Student: The target is an L,D-TPase catalytic domain-containing protein from an unclassified Bacteriovorax: MKKLIATILLFVSFNVFAEVDEIIIYKSSRQMFLMEKGNIFKEYSIRLSVKHNIPFFGMGPKRLRGDNRTPEGEYKVIRHVTEDWSNFKKSLLINYPNKADIKWGKENGYSVKELGDAIQIHGTPKRIDRSLKQFAMKYLGWMIDDEKELEEVLQKYIYPYKDWTNGCVAVNDNEIDEILKLVKKGTPVRIYRSNPSIIERLNNIGLAL

The starting design is a 78-residue minibinder: SKSALEMVLEFVEYATAAARRKLKKSAEEGGESVEEILEKFKSGVLAVRDLVLDDPEEKEAVYRRFLEREAQLKEEAS

A model of the two together, with the target as the first chain:
Amino acid sequence: MKKLIATILLFVSFNVFAEVDEIIIYKSSRQMFLMEKGNIFKEYSIRLSVKHNIPFFGMGPKRLRGDNRTPEGEYKVIRHVTEDWSNFKKSLLINYPNKADIKWGKENGYSVKELGDAIQIHGTPKRIDRSLKQFAMKYLGWMIDDEKELEEVLQKYIYPYKDWTNGCVAVNDNEIDEILKLVKKGTPVRIYRSNPSIIERLNNIGLAL
Amino acid sequence: SKSALEMVLEFVEYATAAARRKLKKSAEEGGESVEEILEKFKSGVLAVRDLVLDDPEEKEAVYRRFLEREAQLKEEAS
């Protein structure tokens, strides 16, 4: 009886969620969209590396391991990652480097290994970054009673607003929970430098009036 | 969703509540002075503001809220 009810609810839920068919990321505006047949189904604010705030350098795609940049191009979700093997509590792994990245590497004298790997869309890390922990101990230690409160403060006030990744795409923990329910293996992930369509969408609202 | 400014202003309220608790504990048990607690409060608020916000007008709005809360805490501790 309970198993049958769960099966029926899964069919209904699957119909509601089965239509996410693309992820679009715009690096410069820190936006990620889950798409459904060309329409925005969900929108998230994302965080990247602080290196994307550096003029000129931060405008480009990931090219090499350790450059801390987020790739640009056409990717796909290759699997869901849960707590057990990742430094991140939950994530989606994408197929960086893709064929175009590998071709670029060959043309420029780099092996696949030298391009980097393990690019994810993820929640917060399992361990607090060393420099962020030093910041927190210096400036917030007086007001925080334990490690759980520290994590709650970071998740509420810091992680959503500060770029902190090393090339991955970060969202909040409640957001990655939702994304993992909505997004399946094989979903296209398109990563662009900028979002020209924000200006176009604002113009379209004005034209419709 | 809340803007970065709105969330930093909420952090000021959170930090104010923490400072109030520390001031009460210090009055009851001794330890840190009122001046030491308020300096940590100021230092923590401004550090989070500067980590999160870039806009000078938003930074000023946070500073004004901080001054308001600092005055309240000083009055409560006097």

How does it sit?

Tutor: Two binder helices cover a largely hydrophobic patch. Helix 1 lies along target W142, M143, Y157 and Y161, and reaches the charged E149 and K156. Helix 2 meets target F135, Y139, L140, W142 and I158. Every structure and effect on binding here is a computed prediction, not a measurement.

Student: Step 1 tries F11D, A18N and V48A. Would this variant bind less well than the start, our reference?

Tutor: Yes, far less well, with no reliable pose predicted. Binder F11 originally rests on target L140, M143 and Y157, A18 on W142 and M143, and V48 on F135 and L140. Adding polar groups and removing bulk probably spoils this greasy contact.

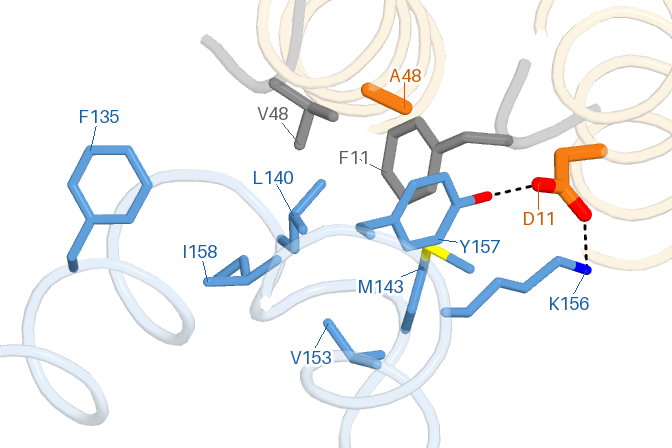
F11D and V48A near target F135, L140, M143 and Y157, with old side chains gray, new ones orange and target residues blue. Each close-up shows one of several predicted models, with close polar atoms joined by dashes; the description keeps to bonds found in a majority of the models.

Student: Step 2 is K2L with M7Q. Better, worse or equivalent?

Tutor: Equivalent, as modelled, so the reference stays. Binder L2 makes a backbone hydrogen bond to target Y161, which K2 only grazes. Q7 keeps methionine's contacts with target K156, Y157 and Y161 and hydrogen-bonds to the K156 backbone. Extra bonds need not bring a gain.

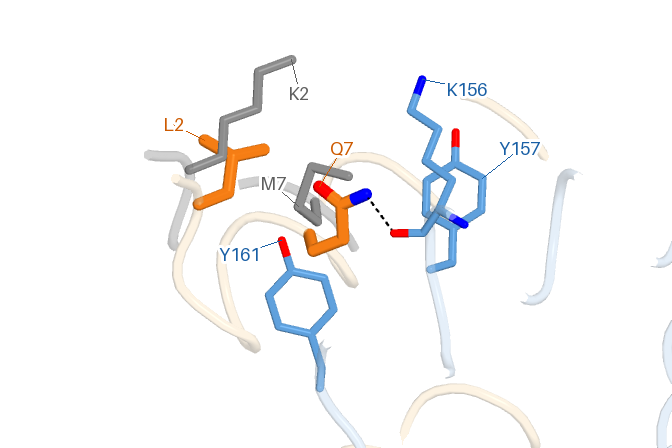
M7Q and K2L beside target K156, Y157 and Y161.

Student: Do E10Q, Y14R and A19M make a weaker or stronger partner in step 3?

Tutor: Stronger, the prediction says, and this becomes the reference. In helix 1, R14 trades tyrosine's hydrogen bond to target E149 for salt bridges with E149 and E152, still touching M143 and Y157. Q10 gives up the salt bridge to target K156, while M19, like alanine, contacts target W142. Matching the acidic pair plausibly helps, though no mutation is isolated.

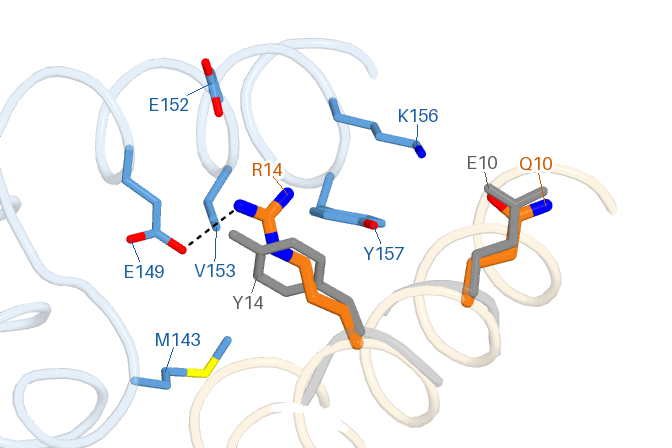
Y14R and E10Q with target E149, E152, K156 and Y157.

Student: Does step 4, with R14E, A15P and F41Y, improve binding, or is it a liability?

Tutor: It's a large predicted liability. Binder E14 leaves the target's acidic pair for a salt bridge with K156 and a hydrogen bond to Y157. P15 still touches target W142 and M143, and Y41 still touches W142. Proline lacks the backbone hydrogen a helix needs, making it one suspect.

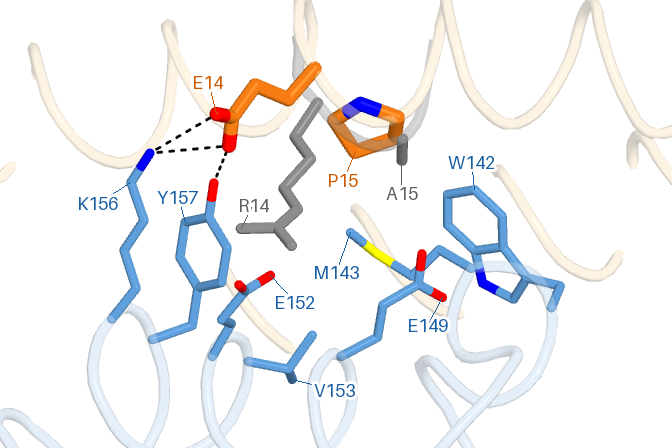
R14E and A15P near target W142, M143, E149 and K156.

Student: Is binding lost with K40R and L51F in step 5?

Tutor: Yes, predicted binding declines. In helix 2, R40 keeps lysine's packing and backbone hydrogen bond with target W142. F51 adds target K162 to leucine's F135 and I158, but binder V48 loses F135. The ring may crowd its neighbour.

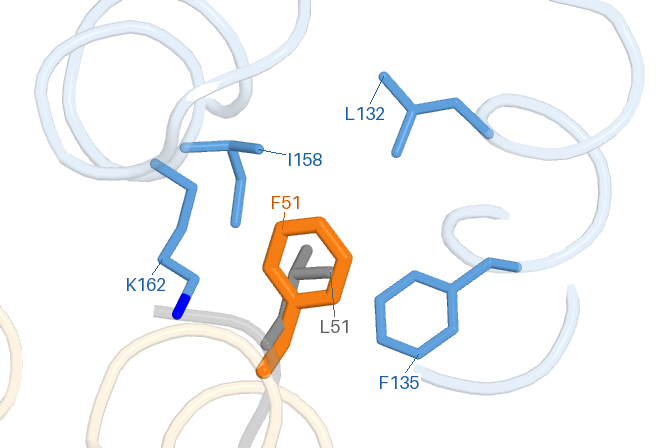
L51F among target L132, F135, I158 and K162.

Student: Would step 6, Q10E with A18G, bind less well than the reference?

Tutor: Yes, much less well in the model. Binder E10 recovers the salt bridge to target K156, but G18 loses alanine's contact with target M143, and V48 slips off target F135. Glycine can loosen a helix, yet these contacts hardly explain so large a drop.

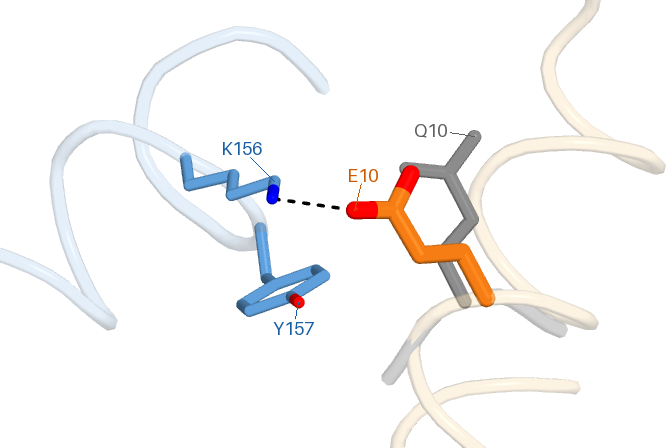
Q10E beside target K156 and Y157.

Student: How do you rate A18L with L51F in step 7?

Tutor: A far worse binder, by prediction. Binder L18 adds target W142 to M143, and F51 gains target L132 and K162. Meanwhile, binder A4, R14 and A15 lose target Y161, E149 and M143, respectively. Together, the larger side chains may displace helix 1.

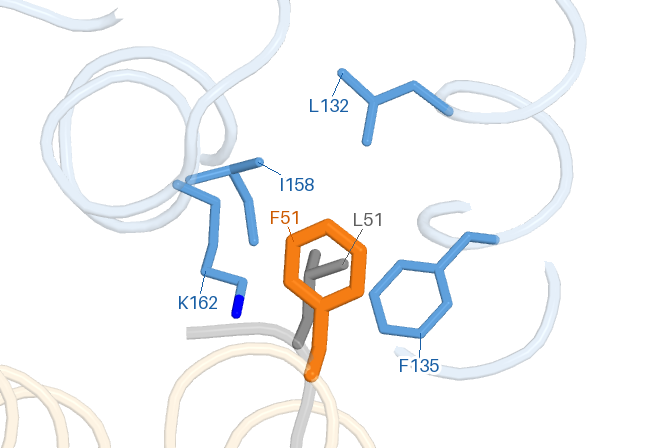
L51F with target L132, F135, I158 and K162.

Student: Step 8 brings V8T and Q10Y. Weaker or stronger?

Tutor: Stronger, it appears from the model, and both carry into the new reference. Binder position 8 has no lasting target contact before or after, and Y10 only brushes target Y157, much as glutamine does. The contacts don't explain the gain.

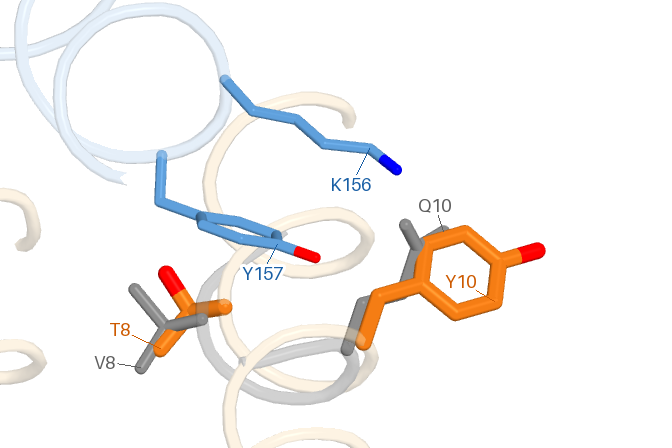
Q10Y and V8T near target K156 and Y157.

Student: Do M7H and F11W help or hurt in step 9?

Tutor: They hurt badly in the prediction, leaving no dependable pose. In the reference, binder M7 lies against target Y157 and Y161, and F11 against M143 and Y157. Tryptophan may be too big there, though the more polar histidine could also contribute.

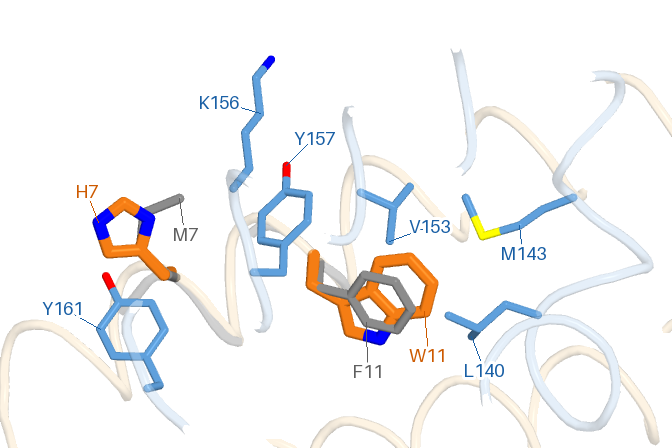
F11W and M7H near target M143, Y157 and Y161.

Student: Is binding lost in step 10, with K40P and A47F?

Tutor: Yes, predicted binding falls sharply, and the binder has no clear placement. Proline could distort helix 2 where K40 bonds through the backbone to target W142. Phenylalanine may not fit where binder A47 nestles against target F135 and Y139.

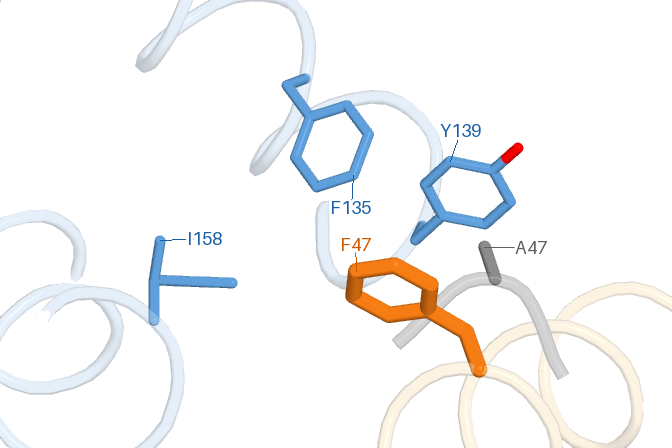
A47F beside target F135, Y139 and I158.

Student: Would Y10I, F11S and R14V bind less well in step 11?

Tutor: Yes, far less well as computed, without a trustworthy pose. Binder Y10 has little contact to lose. But serine cannot cover target M143 and Y157 as F11 does, and valine cannot replace R14's salt bridge to target E149. Either could matter.

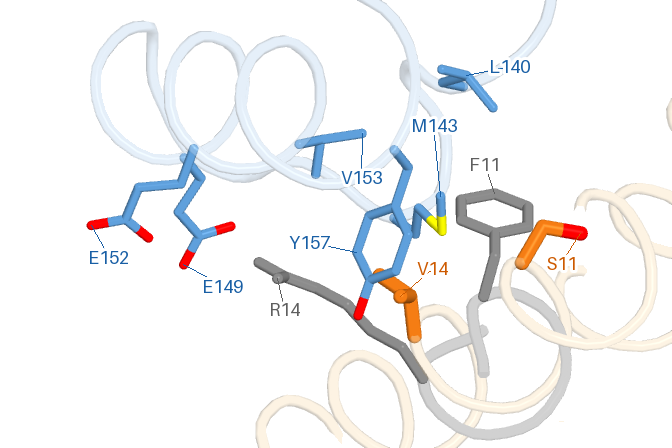
R14V and F11S near target M143, E149, E152 and Y157.

Student: Step 12 pairs M7A with Y10E. Better, worse or equivalent?

Tutor: A better predicted binder, and our new reference. Binder A7 lets go of target Y157 but keeps Y161, while E10, like tyrosine, only skims Y157. Binder K2 gains a backbone hydrogen bond to target Y161, and A15 gains target W142. Perhaps less bulk lets helix 1 settle.

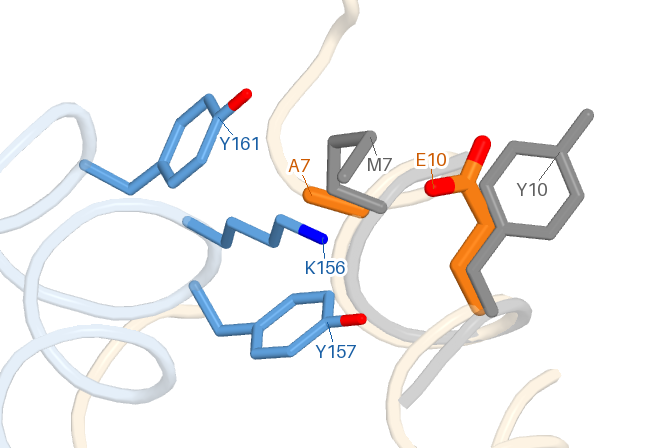
M7A and Y10E beside target K156, Y157 and Y161.

Student: Is step 13, with A15L and G44L, a weaker or stronger partner?

Tutor: Much weaker, the model suggests. Binder L15 keeps target M143 but loses W142. In helix 2, L44 presses on target Y139, L140 and M143, where glycine makes little contact. Binder F11 loses target L140 and M143, so the leucines may be wedging it away.

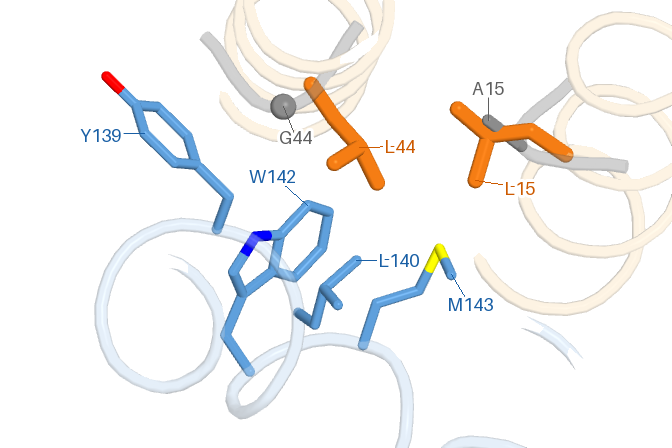
G44L and A15L with target Y139, L140, W142 and M143.

Student: Are A4L and F11R an improvement or a liability in step 14?

Tutor: A severe predicted liability. The pose shifts: binder position 4 loses target Y161, and R11 leaves target L140, M143 and Y157 for L207. A charged side chain probably suits phenylalanine's hydrophobic site poorly, though A4L may share the blame.

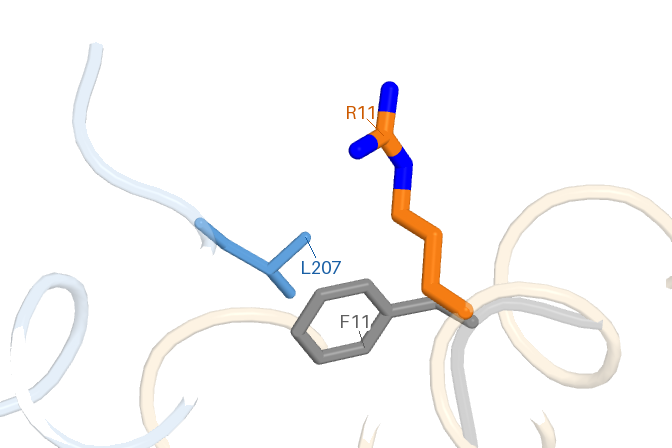
F11R and target L207, with the old binder laid onto the new pose.

Student: Is binding lost with R14E and A18I in step 15?

Tutor: No, it's predicted to be preserved, and the reference stands. Binder E14 swaps salt bridges with target E149 and E152 for one with K156, whose charge arginine sits uncomfortably near, and hydrogen-bonds to Y157. I18 adds target W142 to M143. Unless isoleucine is compensating, either charge works at 14, casting more suspicion on step 4's other mutations.

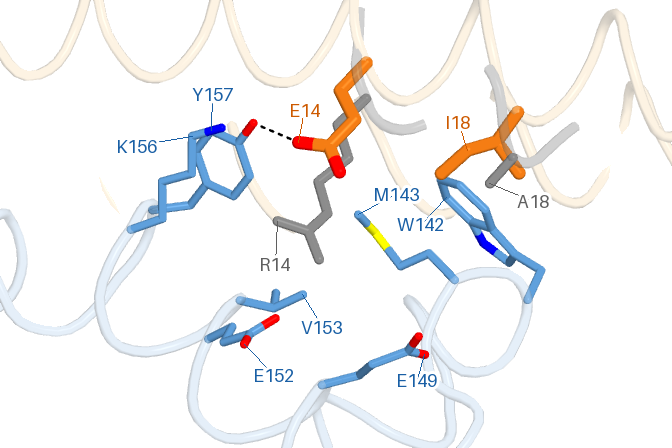
R14E and A18I near target W142, M143, E149, E152 and K156.

Student: Would A18G with S43K bind less well in step 16?

Tutor: No, about as well by prediction, so neither is kept. Binder G18 again loses target M143, and K43, like serine, scarcely reaches target Y139. This reference has E10 too, so step 6's drop apparently depends on the surrounding sequence.

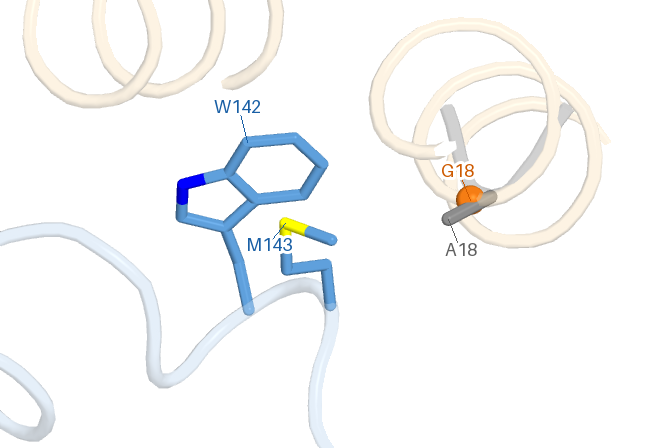
A18G beside target W142 and M143.

Student: Which design comes out best?

Tutor: The one from step 12: SKSALEATLEFVERATAAMRRKLKKSAEEGGESVEEILEKFKSGVLAVRDLVLDDPEEKEAVYRRFLEREAQLKEEAS

It carries M7A, V8T, Y14R and A19M, with position 10 back at glutamate. Its modelled interface is confident, and its predicted binding far better than the start's.

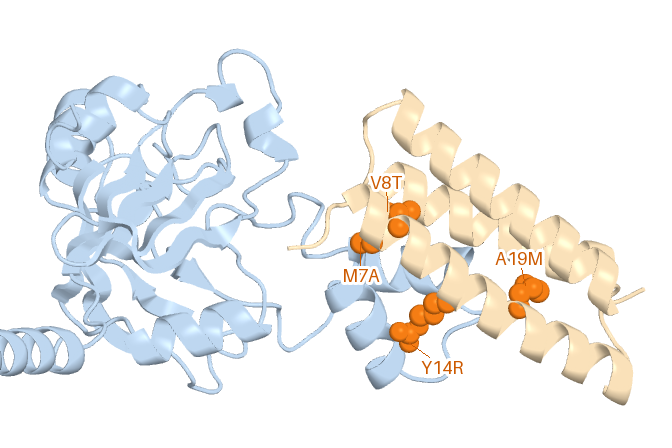
The final complex, target pale blue and binder pale orange, with side chains that differ from the start as orange spheres.

Student: What does this target want from a binder?

Tutor: The predictions favor a hydrophobic centre, with binder F11 on target L140, M143 and Y157. Every variant replacing it fares far worse, though each has other mutations too. Binder V48, L51 and V52 supply aliphatic packing across target F135, L140, I158 and Y161, while M19, K22, K40 and F41 surround target W142.

They also favor small residues at binder positions 4, 7, 15, 44 and 47, and arginine at 14 facing target E149 and E152, with glutamate a possible alternative. Position 18 tolerates several sizes, depending on context. They argue against helical prolines, phenylalanine at 51, and bulk that adds contacts of its own while pushing neighbours off the target.